# Recognition of BolA by a nanobody

The target is the DNA-binding transcriptional regulator BolA from Gammaproteobacteria.

Target sequence: MVIQQSITEKLQAALSPQYLDVVNESHMHSVPANSETHFKLVIVTDAFNAKRKVARQQHVYQLLAEELAGPVHALAMHTYTPDEWQDRAAPAPDSPNCLGGSKKDQG

Starting nanobody, numbered sequentially along the chain: QLQLVESGGGLVQAGGSMRLSCAASRNIDHYQMGWHRQAPGKQRELVAKIIGDLPIYADSVKGRFTISRDNTKNTVYLQMNSLKVEDTAVYYCAAISQFDMAEYWGQGTQVTVSS

Here is the predicted structure of the unmutated complex.
Amino acid sequence: MVIQQSITEKLQAALSPQYLDVVNESHMHSVPANSETHFKLVIVTDAFNAKRKVARQQHVYQLLAEELAGPVHALAMHTYTPDEWQDRAAPAPDSPNCLGGSKKDQG
Amino acid sequence: QLQLVESGGGLVQAGGSMRLSCAASRNIDHYQMGWHRQAPGKQRELVAKIIGDLPIYADSVKGRFTISRDNTKNTVYLQMNSLKVEDTAVYYCAAISQFDMAEYWGQGTQVTVSS
């Protein structure tokens, strides 16, 4: 919770996201109870406009360098502009993985 | 399903240098890559990791070791300089997916530093 809050505050301050989800997923891994070592991020922000996904990821890693050098063992992230986020929710017959659309695909 | 194979270990005199390689069976663009080591009777410890372009080092190796990656060859390197007897360990390559945090490990390569 302390690390989750720090991540949340840093991302809010730097990216002013329209949507932000910071999920502690440590319980899904072989770590002690109440660990804060594994996080999944969903970040929707206009700050990602004109940035390719690799550049967005590198920016986030730099913002969270202290956490990544310390307690955070693993970080997964999903980065979107607001337009990309809206498009992800729309039905897309050619998309390989629509949300809730195909059979037993995961993730 | 990501397979990691370490190579380059062996015997080296203190003060010497060695380069470890970790070959991945597929593209590593979206993986955090790292090196860990385990000396006899000790817990496995992080040596270095590289996340995107951001290298991170354990204090005990800063200034002596350099981690790098060549994504076109699906390979991660650990350049080890100014080696000490205390660096003797089995060195493991690890990969962690940046999408779902799935974790993969190599079988390890022995590094032995003699005085």

Every structure here is a prediction, and every outcome comes from comparing computed interfaces rather than from measurement.

## CDR3 and the target's strands

The first round makes Q98L in the binder's CDR3, and the change is computed to be favorable. Glutamine both packs against target Y61 and hydrogen-bonds to it. Leucine gives up that bond but keeps the packing, along with a backbone hydrogen bond to target M77. A nonpolar neighbor may suit the tyrosine ring better than an amide does. L98 is carried forward.

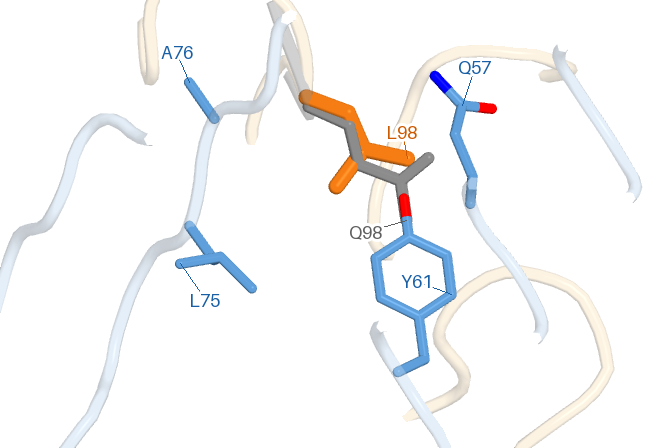
Q98L, with the old side chain in gray, the new one in orange, and target Q57, Y61, L75 and A76 in blue. Throughout, dashed lines are the polar contacts of just the one model drawn; only those that persist from model to model count as bonds in the text.

Next comes M101P, computed to be strongly unfavorable against the best design so far. The binder's methionine lies across target E25, H38, F39, A74, L75 and A76, mostly strand residues, whereas the proline variant has no reliably predicted placement. Proline probably cannot cover this surface, and it may also distort CDR3.

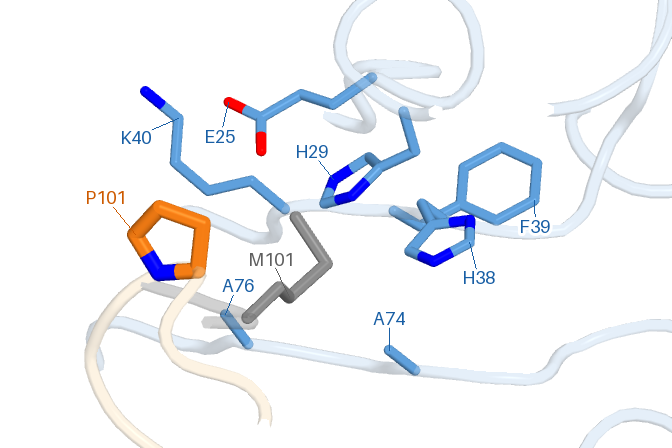
M101P beside target E25, H38, F39, A74 and A76.

At the same position, M101Q is computed to be very unfavorable. Glutamine has about the reach of methionine, yet the modelled complex again becomes uncertain. This suggests that the patch around target F39 and L75 calls for nonpolar character as well as length. M101 stays.

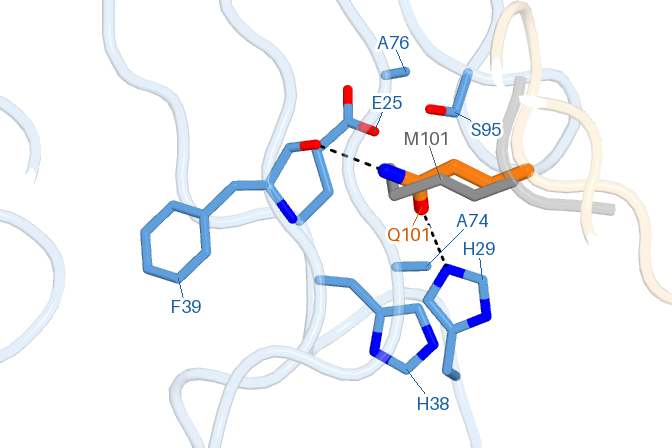
M101Q near target H38, F39, A74 and A76.

A return to position 98 with L98W is computed to be highly unfavorable. Leucine rests on target Y61 while its backbone pairs with target M77, but with tryptophan no dependable arrangement emerges. The double ring may be too bulky to fit between helix and strand.

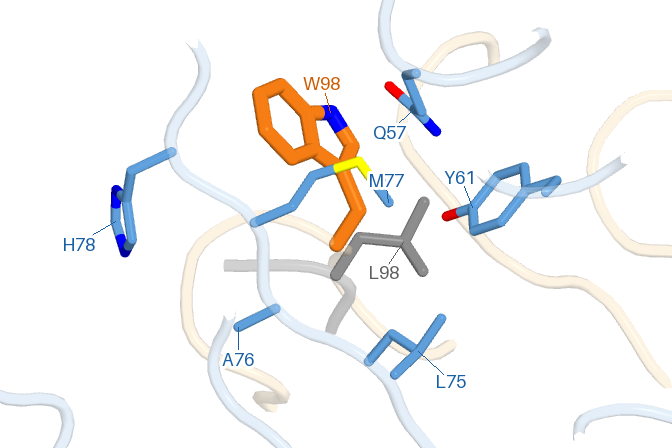
L98W among target Q57, Y61, L75, M77 and H78.

## Around target H73 and Y61

In CDR2, K49F is computed to be unfavorable by a wide margin. The binder's lysine donates hydrogen bonds to the backbone of target L68 and V72, where a helix gives way to a loop. A phenyl ring cannot make these bonds, which may be why the variant's position on BolA is left in doubt.

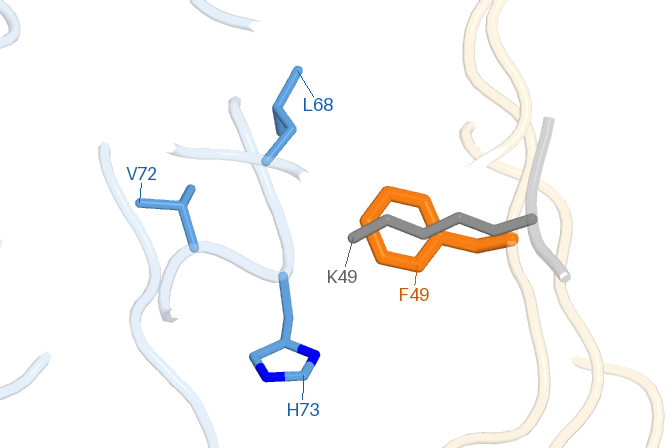
K49F with target L68, V72 and H73.

The CDR3 change I96L is computed to be strongly unfavorable. Isoleucine packs against target H73 and A74, and its replacement yields no trustworthy complex. Since the two side chains match in size and are both nonpolar, shape is the likely issue: isoleucine branches closer to the backbone.

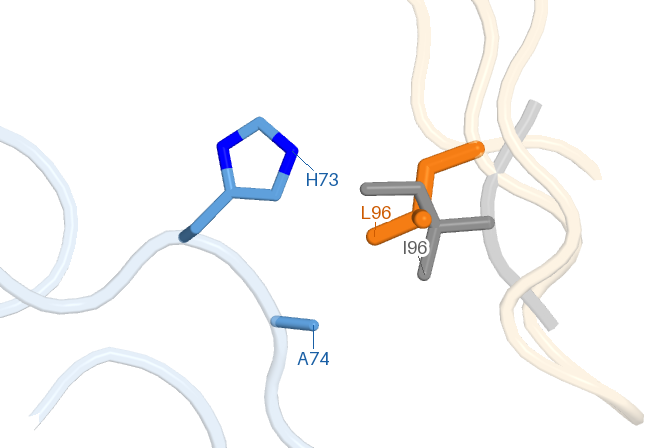
I96L next to target H73 and A74.

The following round tests L98Y, which is computed to be very unfavorable. Leucine's contact with target Y61 gives way to an unresolved binding mode. Aromatic rings can stack, but this result and the tryptophan one together suggest too little room for a ring here.

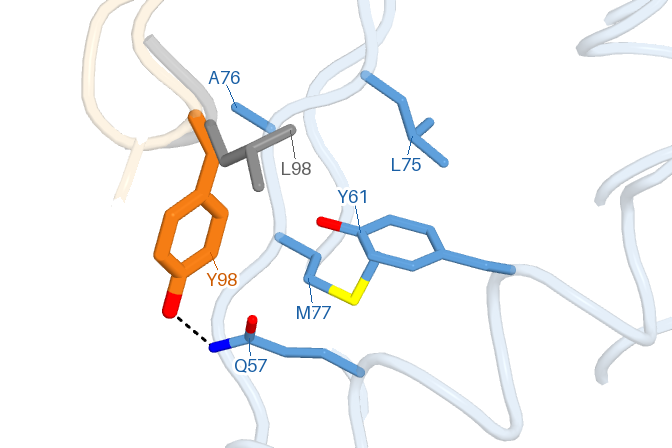
L98Y alongside target Q57, Y61, L75, A76 and M77.

For E103H, also in CDR3, the computed effect is highly unfavorable. Glutamate lies against target H73 and hydrogen-bonds to it, while the histidine variant cannot be placed with confidence. A flexible, negatively charged acceptor is plausibly a better partner for that imidazole than a second imidazole. The best design so far still carries only Q98L.

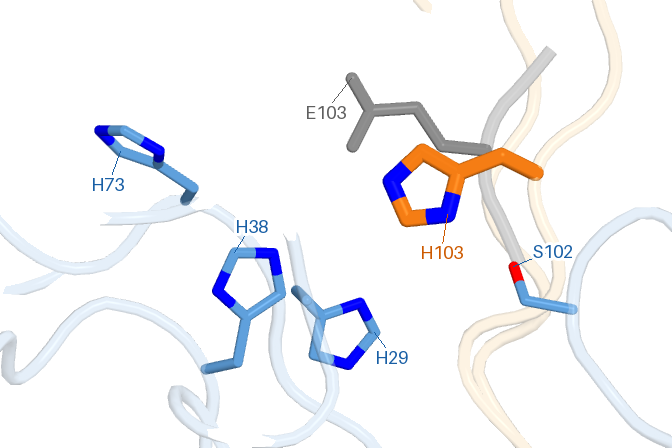
E103H with target H29, H38 and H73.

## CDR2 at the end of the target helix

The change I56L is computed to be favorable. Both side chains pack on target L68 and A69, but their neighbors adjust: binder K49 gains packing on target L68, and binder L54 loses its contact with target A65. Leucine's branching may let this part of CDR2 settle more closely on the helix end. L56 joins L98 in the best design so far.

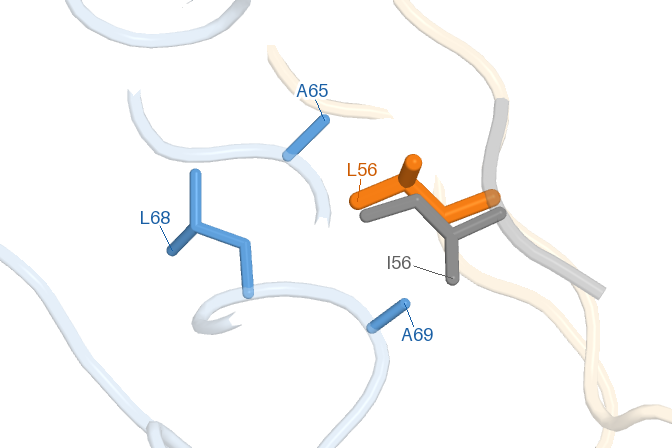
I56L against target A65, L68 and A69.

Repeated on this background, K49F is computed to be strongly unfavorable. Lysine now packs on target L68 in addition to bonding with the backbone of L68 and V72, and phenylalanine once more leaves the complex ill defined. Nonpolar bulk apparently cannot stand in for the charged donor.

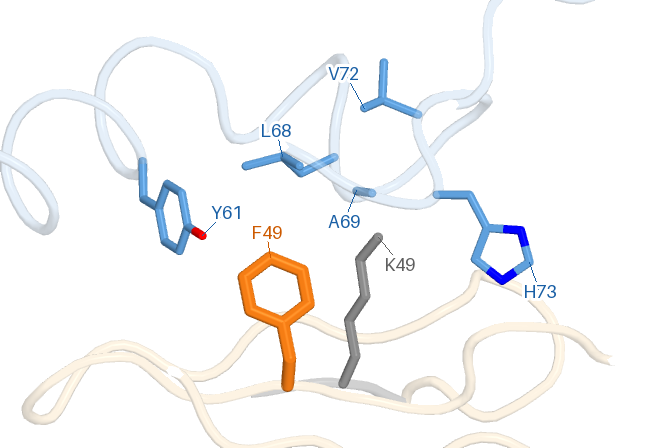
K49F amid target Y61, L68, A69, V72 and H73.

## The middle of CDR3

Lengthening an acidic side chain through D100E is computed to be very unfavorable. Neither aspartate nor glutamate keeps a steady contact with the target, so the contacts do not explain the result. An effect on the loop's own shape is possible. D100 is retained.

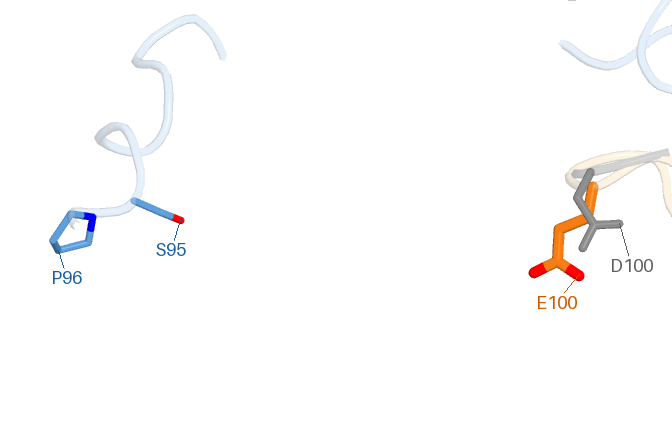
D100E with target S95 and P96.

When L98Y is tried with L56 present, it is computed to be highly unfavorable. Leucine still packs on target Y61 in this background, although without the backbone bond to target M77. Tyrosine again gives no convincing placement, consistent with a size limit, and L98 remains.

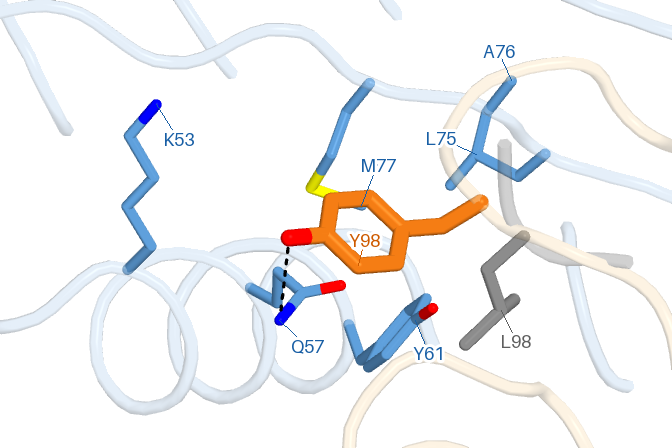
L98Y near target K53, Q57, Y61 and M77.

## CDR2 along the helix face

The next change, G52I, is computed to be strongly favorable. Glycine only grazes target Q58 and Y61, whereas isoleucine packs against V54, Q57, Q58 and Y61 along the target helix. The adjacent binder D53 also trades a backbone hydrogen bond to target Q58 for one made by its side chain. The gain probably comes from covering helix surface that glycine leaves open. I52 enters the best design so far.

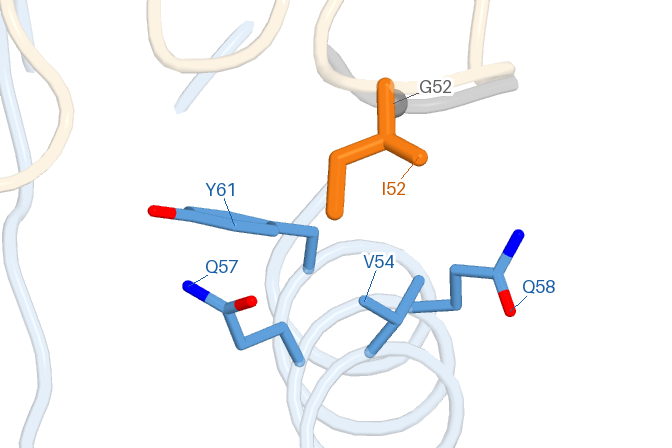
G52I facing target V54, Q57, Q58 and Y61.

Removing a hydroxyl with Y57F is computed to be essentially neutral. Either ring makes only glancing contact with target A69, so the hydroxyl seems to matter little to the interface. The binder keeps Y57.

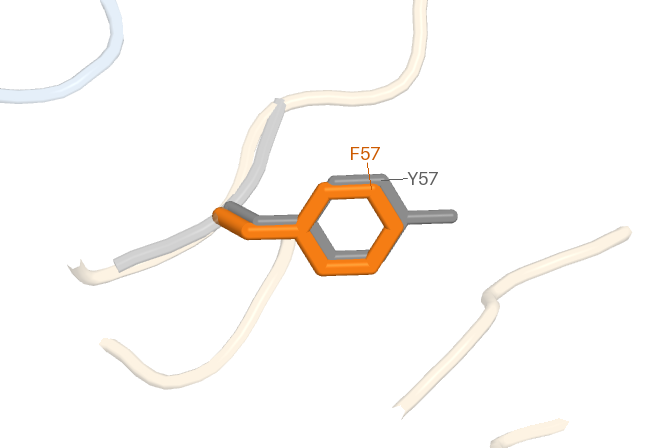
Y57F, with no target residue close enough to be drawn.

With L56E, the computed outcome is very unfavorable. Leucine at this stage touches target A65, L68 and A69, all nonpolar, and the glutamate variant has no well-supported position on the target. Burying a charge there without a partner is the likely cost, and L56 is kept.

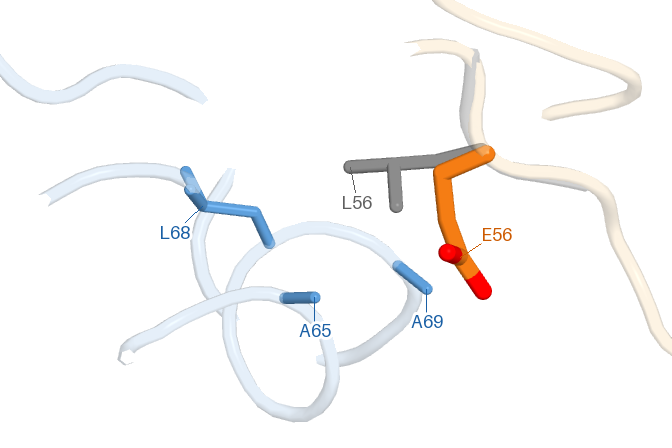
L56E laid onto the earlier design's pose, beside target A65, L68 and A69.

## CDR3 over target H38 and F39

The change M101F is computed to make little difference. Phenylalanine preserves methionine's packing on target H38, F39, A74, L75 and A76, and touches target H29 in place of E25. Taken with proline and glutamine, this suggests that the site needs a large nonpolar side chain but tolerates more than one shape. M101 stays in place.

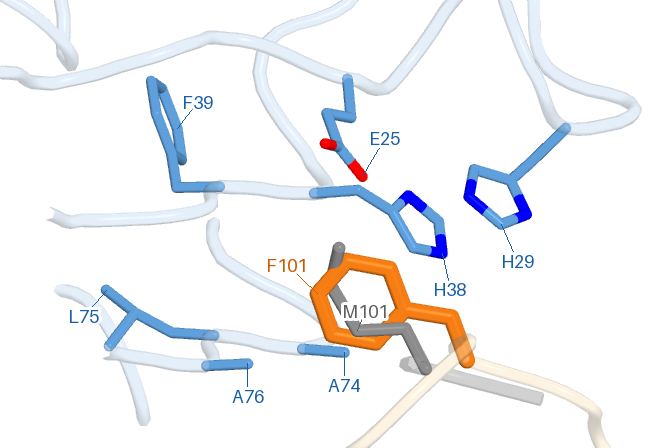
M101F among target E25, H29, H38, F39, A74, L75 and A76.

## The whole interface

The best design overall is G52I/I56L/Q98L, computed to be far more favorable than the start, with a confidently predicted interface.

Final sequence: QLQLVESGGGLVQAGGSMRLSCAASRNIDHYQMGWHRQAPGKQRELVAKIIIDLPLYADSVKGRFTISRDNTKNTVYLQMNSLKVEDTAVYYCAAISLFDMAEYWGQGTQVTVSS

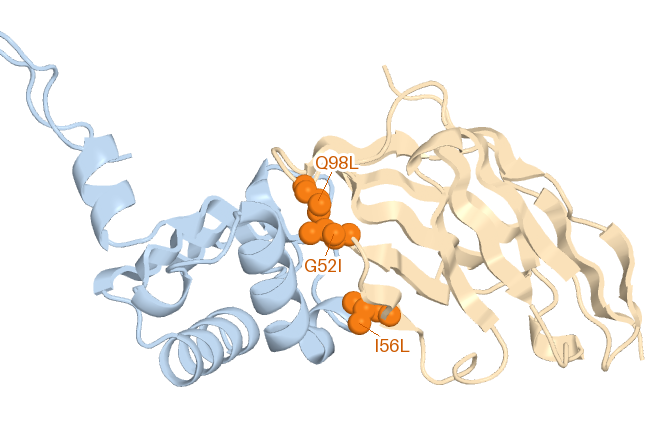
The final complex, with BolA in pale blue, the nanobody in pale orange, and side chains that differ from the start as orange spheres.

Along the BolA helix, the predictions favor an aliphatic surface from CDR2. Binder I52 covers the target from V54 to Y61, I51 and L54 also meet target Y61, and L56 rests on target A65, L68 and A69. In CDR3, they favor isoleucine at 96 and a large nonpolar residue, methionine or phenylalanine, at 101 over the target's strands. Leucine is preferred among the residues tried at 98, although it is not one of the final model's steady contacts.

Polar groups are favored where they have partners. Binder K49 bonds to the backbone of target L68, V72 and H73, and binder E103 to the H73 side chain. Binder Q32 and D53, neither of which is varied, add bonds to the target's H73 backbone and to Q58, respectively.

The predictions argue against large aromatic rings at binder position 98, proline or glutamine at 101, a negative charge at 56, phenylalanine at 49 and histidine at 103. They also caution against assuming that a conservative change is harmless, since I96L and D100E are both computed to be strongly unfavorable.